Designing a minibinder against DNA polymerase III subunit psi

The target was DNA polymerase III subunit psi from Chitinophagaceae, possibly one domain of it: MSLDNIQLTPIVLEGLFSKSLYDLKPAGIVSFLGENRRKIAVLVRATAAMYLPEDELNFLAGILTACKLSMADIALINVEKNTGLSYTLMTDQVKAETVLLFGVDLAELSLPLQFPHYQLQHFNNQVYLSSVPLQVLQADKQEKMKLWNSLKKVFSLT

The starting minibinder was: SFEELRDELFDFLDADAVRLTQELREYKDAADRGTPEAKRALRRFMRKLKRKLARKRRARAAQ

All structures and binding outcomes here were computational estimates, and none was measured.

1. The first mutant changed binder arginine 6 to tryptophan, and predicted binding was reduced. Arg6, in helix 1, had rested against target Trp148 and hydrogen-bonded to the backbone of target Thr158, though it lay near the like charge of target Lys152. The mutant could not be placed reliably, so a poor fit for the bulky ring was only an inference. The starting design remained the parent.

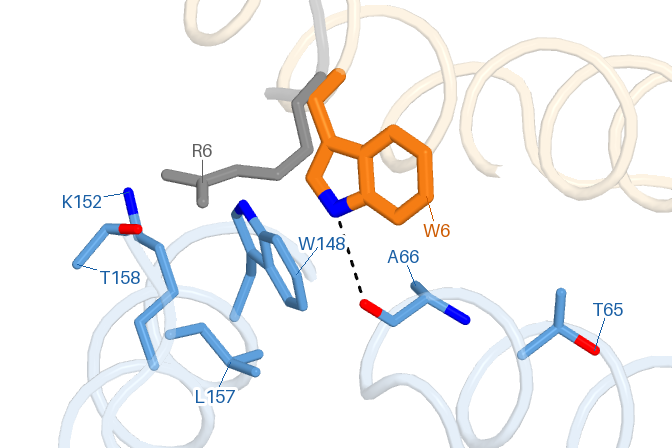
Binder arginine 6 (gray) to tryptophan (orange), with target residues in blue, including Trp148, Lys152 and Thr158. Dashes in these pictures mark polar contacts in a single prediction; only those that persist from model to model count as bonds in the text.

2. Mutating binder leucine 13 to glycine was predicted to be deleterious. From a loop, Leu13 had covered target Phe59, Gly62 and Ile63. With glycine, no dependable binding mode emerged, plausibly because this nonpolar patch lost its partner and the loop became more flexible.

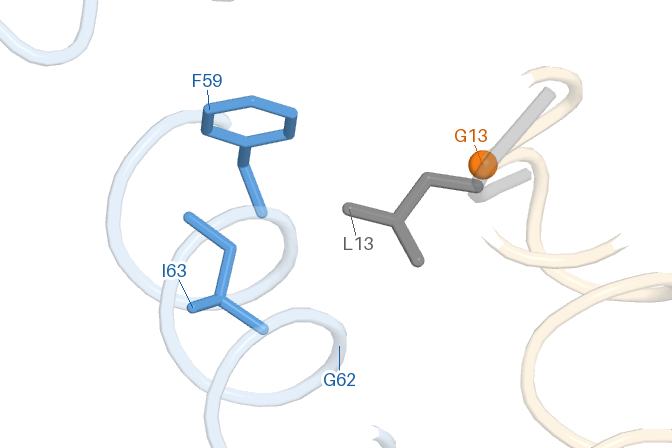
Binder leucine 13 to glycine, with target Phe59, Gly62 and Ile63.

3. Changing binder phenylalanine 12 to glutamine was computed to be highly unfavorable. Phe12, in helix 1, had only grazed target Lys144, yet the mutant's position on the target became uncertain. That marginal contact did not explain so large an effect.

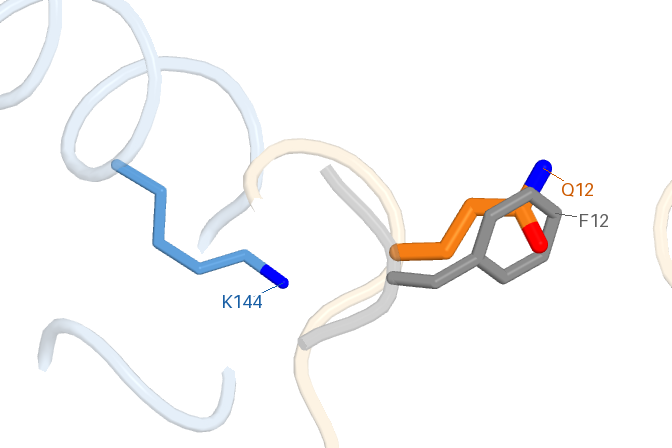
Binder phenylalanine 12 to glutamine, with target Lys144.

4. With the mutation of binder aspartate 7 to serine, predicted affinity was far lower. Asp7, in helix 1, had made a hydrogen bond to target Trp148 and a salt bridge to target Lys152. The mutant gave no trustworthy complex, and a shorter, uncharged side chain probably could not serve both partners.

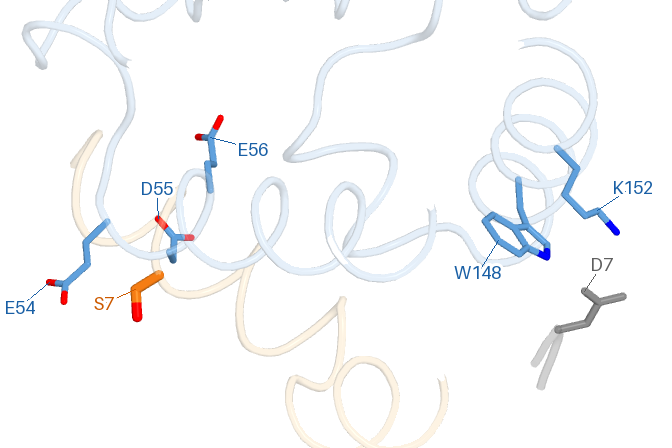
Binder aspartate 7 to serine, overlaid on the parent's pose, with target residues including Trp148 and Lys152.

5. Mutating binder glutamine 22 to glutamate was expected to reduce affinity sharply. Gln22, in helix 2, had only brushed target Thr65, and the mutant could not be positioned with confidence. The mutation added a negative charge with little change in shape, but the contacts offered no reason for the penalty.

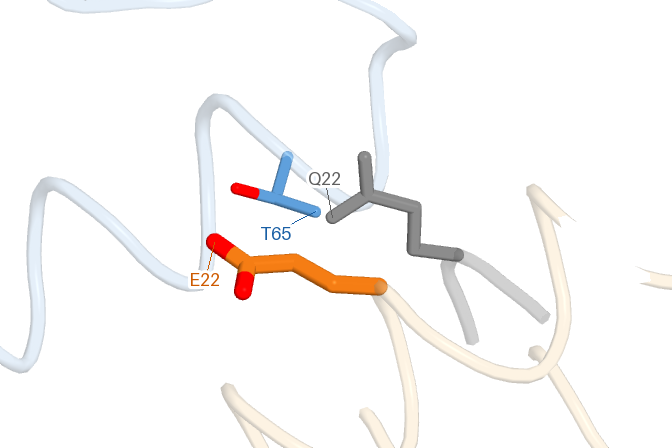
Binder glutamine 22 to glutamate, with target Thr65.

6. The next mutation, binder phenylalanine 12 to threonine, was predicted to be strongly deleterious. A faint contact with target Lys144 again gave way to an uncertain complex. Two smaller polar replacements had now fared alike, suggesting that the ring might support the binder's own structure near the loop.

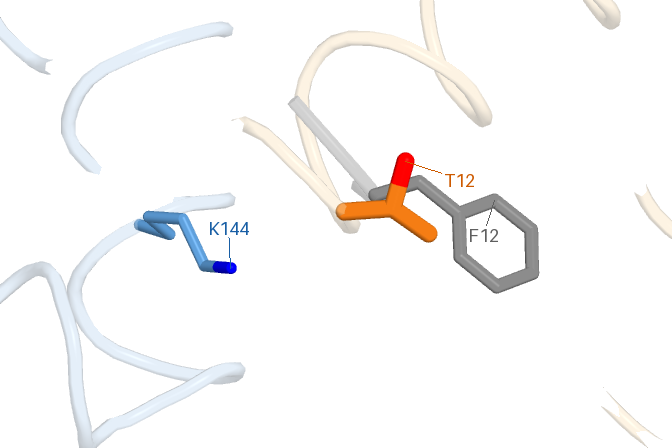
Binder phenylalanine 12 to threonine, with target Lys144.

7. On changing binder arginine 6 to methionine, predicted binding was greatly improved. Met6 still lay against target Trp148, giving up the hydrogen bond to target Thr158 but removing a positive charge near target Lys152. Elsewhere, binder Asp11 gained a salt bridge to target Lys144, and binder Arg25 a hydrogen bond to the backbone of target Ala66. Relief of repulsion probably helped, but tryptophan had also removed the charge, so a slimmer side chain seemed to matter too. This mutant became the parent.

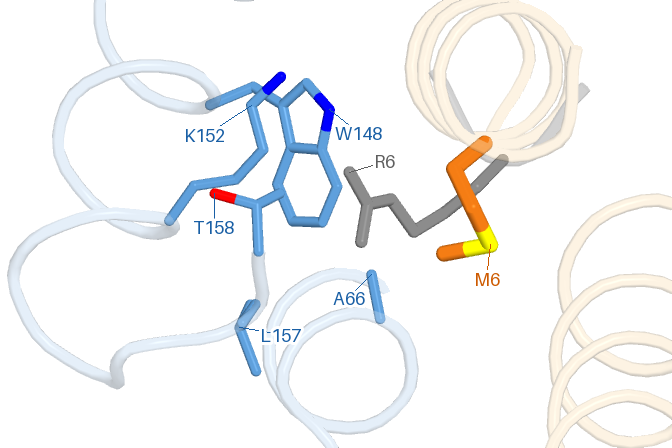
Binder arginine 6 to methionine, with target residues including Trp148, Lys152 and Thr158.

8. Mutating binder aspartate 11 to asparagine was computed to be unfavorable. At this helix 1 position, the amide kept the packing against target Lys141 and the backbone hydrogen bond with target Lys144, but lost the salt bridges to both. Binder Gln22 also slipped off target Thr65. Losing the charge with nothing in return was the likely cost.

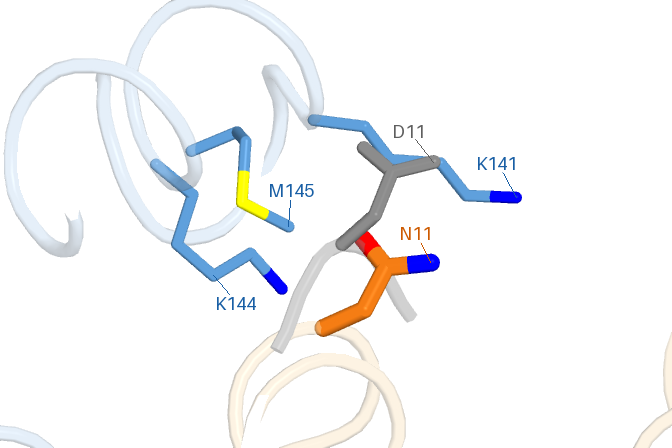
Binder aspartate 11 to asparagine, with target Lys141, Lys144 and Met145.

9. Changing binder arginine 25 to tyrosine was expected to enhance affinity. Arg25, in helix 2, had lain against target Lys68, bringing two positive charges together. Tyr25 preserved that packing and the hydrogen bond to the backbone of target Ala66, and also settled against Ala66 itself. Reduced repulsion and added packing apparently outweighed the loss of two contacts, binder Asp7 with target Met145 and the salt bridge from binder Asp11 to target Lys144. This mutant, carrying Met6 and Tyr25, became the parent.

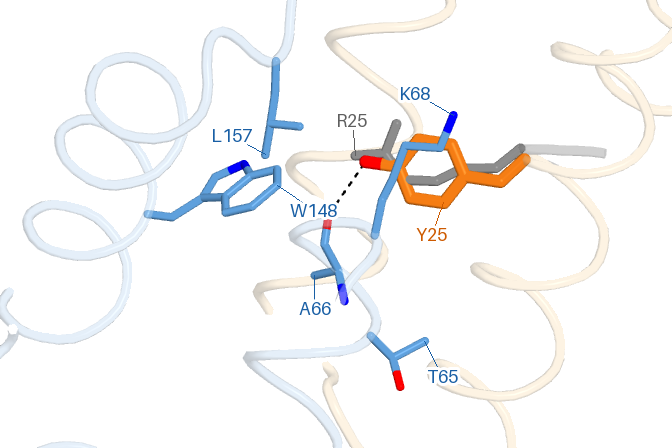
Binder arginine 25 to tyrosine, with target residues including Ala66 and Lys68.

10. The mutation of binder aspartate 29 to glutamine was predicted to be neutral. Asp29, in helix 2, had formed a salt bridge with target Lys68, whereas Gln29 found no lasting partner. That ion pair seemed to contribute little, as is common where water competes for the charges. The parent was kept.

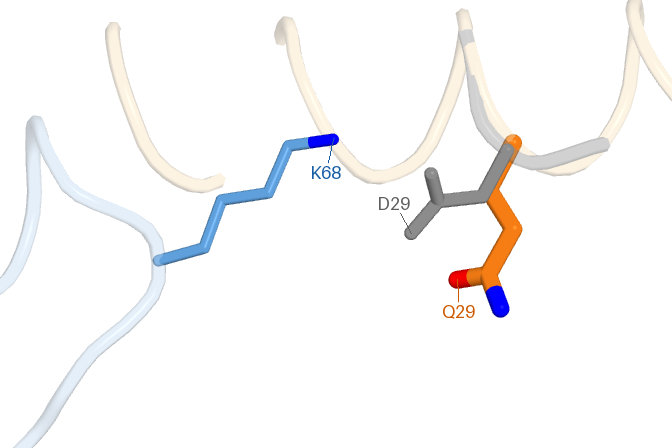
Binder aspartate 29 to glutamine, with target Lys68.

11. After mutation of binder phenylalanine 10 to leucine, predicted affinity was much lower. From helix 1, Phe10 had nestled among target Ile63, Ala66, Lys144 and Trp148. Leu10 reached only Trp148, and a new contact between binder Met6 and target Ala66 did not compensate. Hydrophobicity alone appeared insufficient without the ring's breadth.

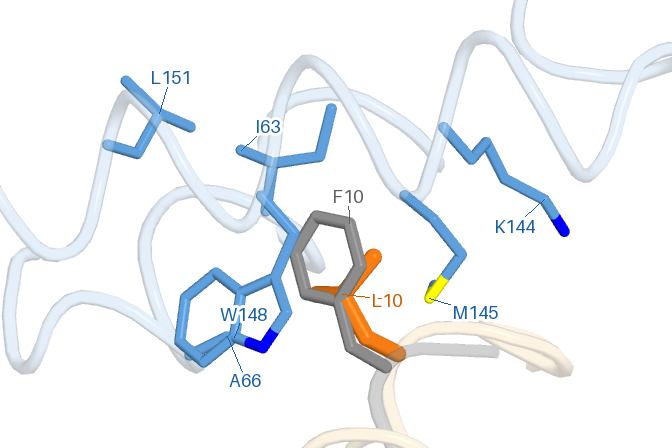
Binder phenylalanine 10 to leucine, with target residues including Ile63, Ala66, Lys144 and Trp148.

12. Changing binder phenylalanine 10 to arginine was computed to be very unfavorable. No reliable complex was found. Arginine offered length, but presumably brought a positive charge into a largely nonpolar site bordered by target Lys144.

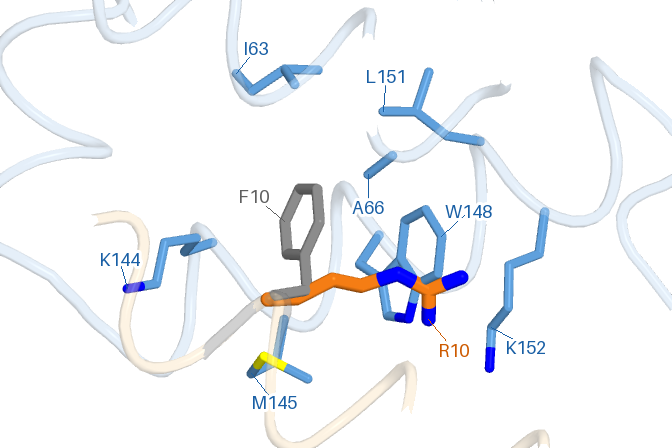
Binder phenylalanine 10 to arginine, overlaid on the parent's pose, with target residues including Ile63, Lys144 and Trp148.

13. Mutating binder aspartate 11 to tyrosine left predicted binding essentially unchanged. Tyr11 lost the salt bridge to target Lys141, but leaned on target Lys141 and Met145 and made backbone hydrogen bonds with target Lys141 and Lys144. Binder Glu3 also paired with target Lys152. Unlike asparagine, tyrosine may have repaid the missing charge with extra contact. The parent retained Asp11.

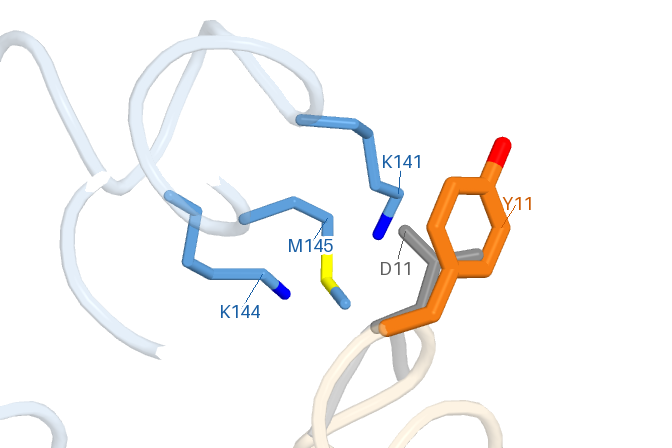
Binder aspartate 11 to tyrosine, with target Lys141, Lys144 and Met145.

14. The change of binder tyrosine 25 to tryptophan was predicted to be neutral. Trp25 maintained the hydrogen bond to the backbone of target Ala66 and the contact with target Lys68, while its other packing shifted from Ala66 to target Leu157. Either uncharged aromatic hydrogen-bond donor seemed to suit the site, and Tyr25 stayed.

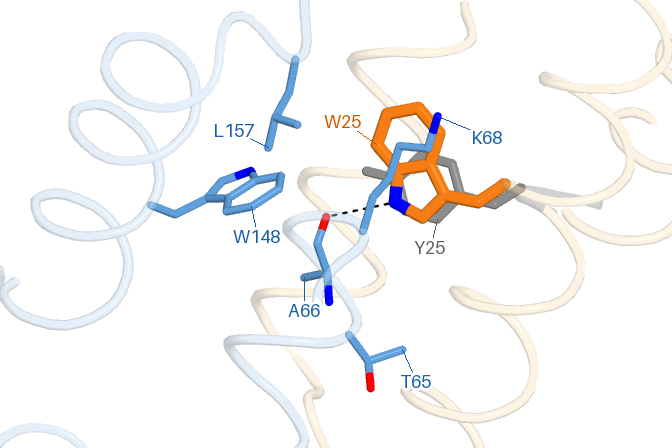
Binder tyrosine 25 to tryptophan, with target residues including Ala66, Lys68 and Leu157.

15. Mutating binder valine 18 to proline was expected to reduce affinity. Both residues sat against target Gly62 and Thr65, and the mutant even regained contacts with target Lys144 and Met145, so the contacts did not explain the decline. Proline, which lacks a backbone amide hydrogen, may have destabilized helix 2.

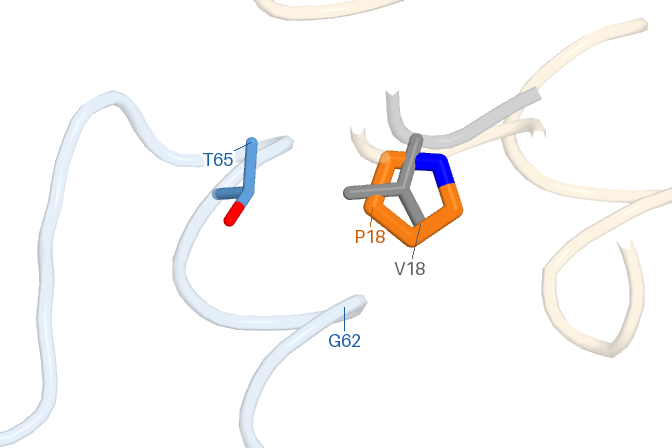
Binder valine 18 to proline, with target Gly62 and Thr65.

16. The mutation of binder glutamine 22 to glutamate was repeated on the current parent, and predicted binding was about unchanged. Both side chains rested on target Thr65, and Gln22 was kept. The same mutation had been very costly in the starting design, so perhaps the interface with Met6 and Tyr25 was more tolerant.

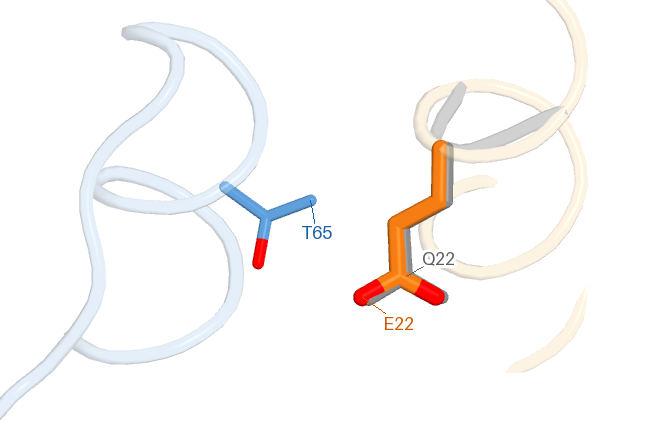
Binder glutamine 22 to glutamate, with target Thr65.

17. Changing binder glutamate 3 to serine was computed to be neutral. Early in helix 1, Glu3 had only skimmed target Thr158, and Ser3 scarcely reached target Lys152. The position appeared peripheral, and the mutation was not carried forward.

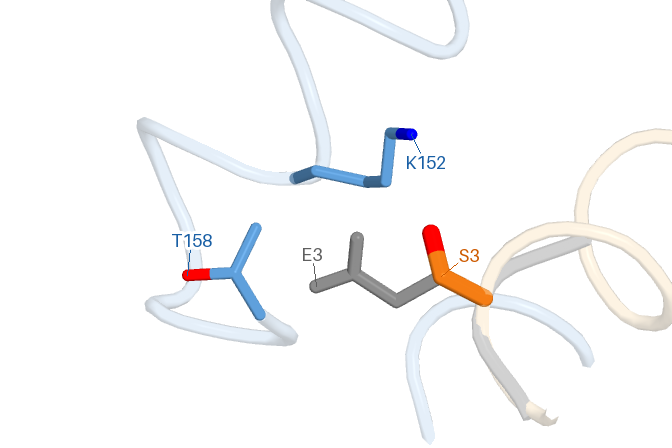
Binder glutamate 3 to serine, with target Lys152 and Thr158.

18. Mutating binder leucine 13 to tryptophan was predicted to be severely deleterious. Trp13 still met target Phe59 and Gly62 but traded target Ile63 for Ala66, and binder Asp11 lost its packing against target Lys141. Taken with the glycine mutant, this suggested a patch that needed filling but accommodated a large ring poorly.

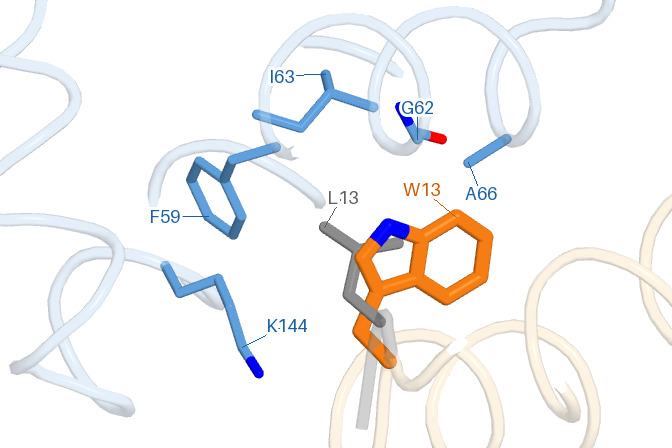
Binder leucine 13 to tryptophan, with target residues including Phe59, Gly62, Ile63 and Ala66.

19. With the change of binder methionine 6 to leucine, predicted affinity was about the same. Leu6 made only glancing contact with target Trp148 and Thr158, while binder Glu3 gained a salt bridge to target Lys152. An uncharged side chain of moderate size seemed more important here than close packing. Met6 was retained.

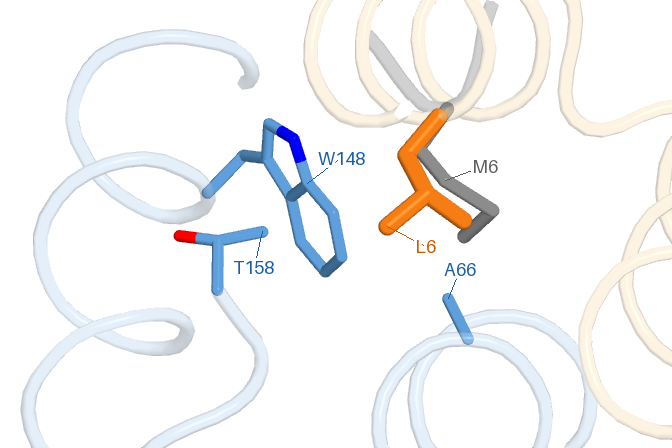
Binder methionine 6 to leucine, with target Ala66, Trp148 and Thr158.

The best design was mutant 9, which combined arginine 6 to methionine with arginine 25 to tyrosine. Its predicted binding was greatly improved over the start, and its interface was modelled with confidence.

Its sequence was: SFEELMDELFDFLDADAVRLTQELYEYKDAADRGTPEAKRALRRFMRKLKRKLARKRRARAAQ

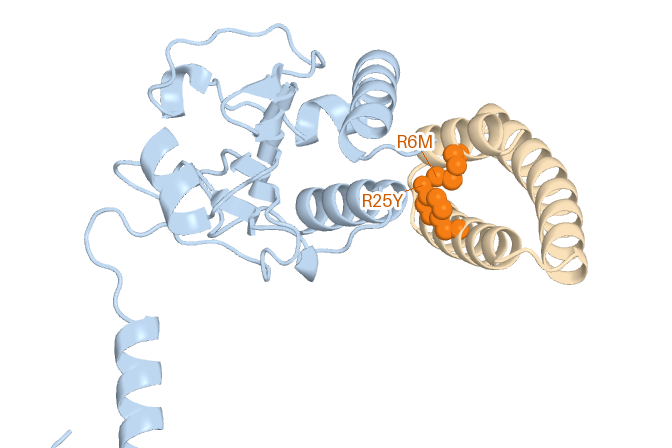
The final complex, with the target in pale blue, the binder in pale orange, and binder Met6 and Tyr25 as orange spheres.

Overall, the predictions favored a closely fitted nonpolar center, with binder Phe10 spanning target Ile63, Ala66, Lys144 and Trp148, and binder Leu13 covering target Phe59, Gly62 and Ile63. Beside it, they favored aspartate at binder position 7, facing target Trp148 and Lys152, and aspartate or tyrosine over asparagine at position 11. Near target Lys152 and Lys68, they preferred uncharged binder residues: methionine or leucine at position 6, and tyrosine or tryptophan at 25. Binder positions 3 and 29 tolerated the polar replacements tried, while tolerance at 22 depended on the parent. The predictions argued against arginine beside the target's lysines, tryptophan at binder positions 6 or 13, glycine at 13, proline at 18, and small polar replacements for binder Phe12, despite its slight contact with the target.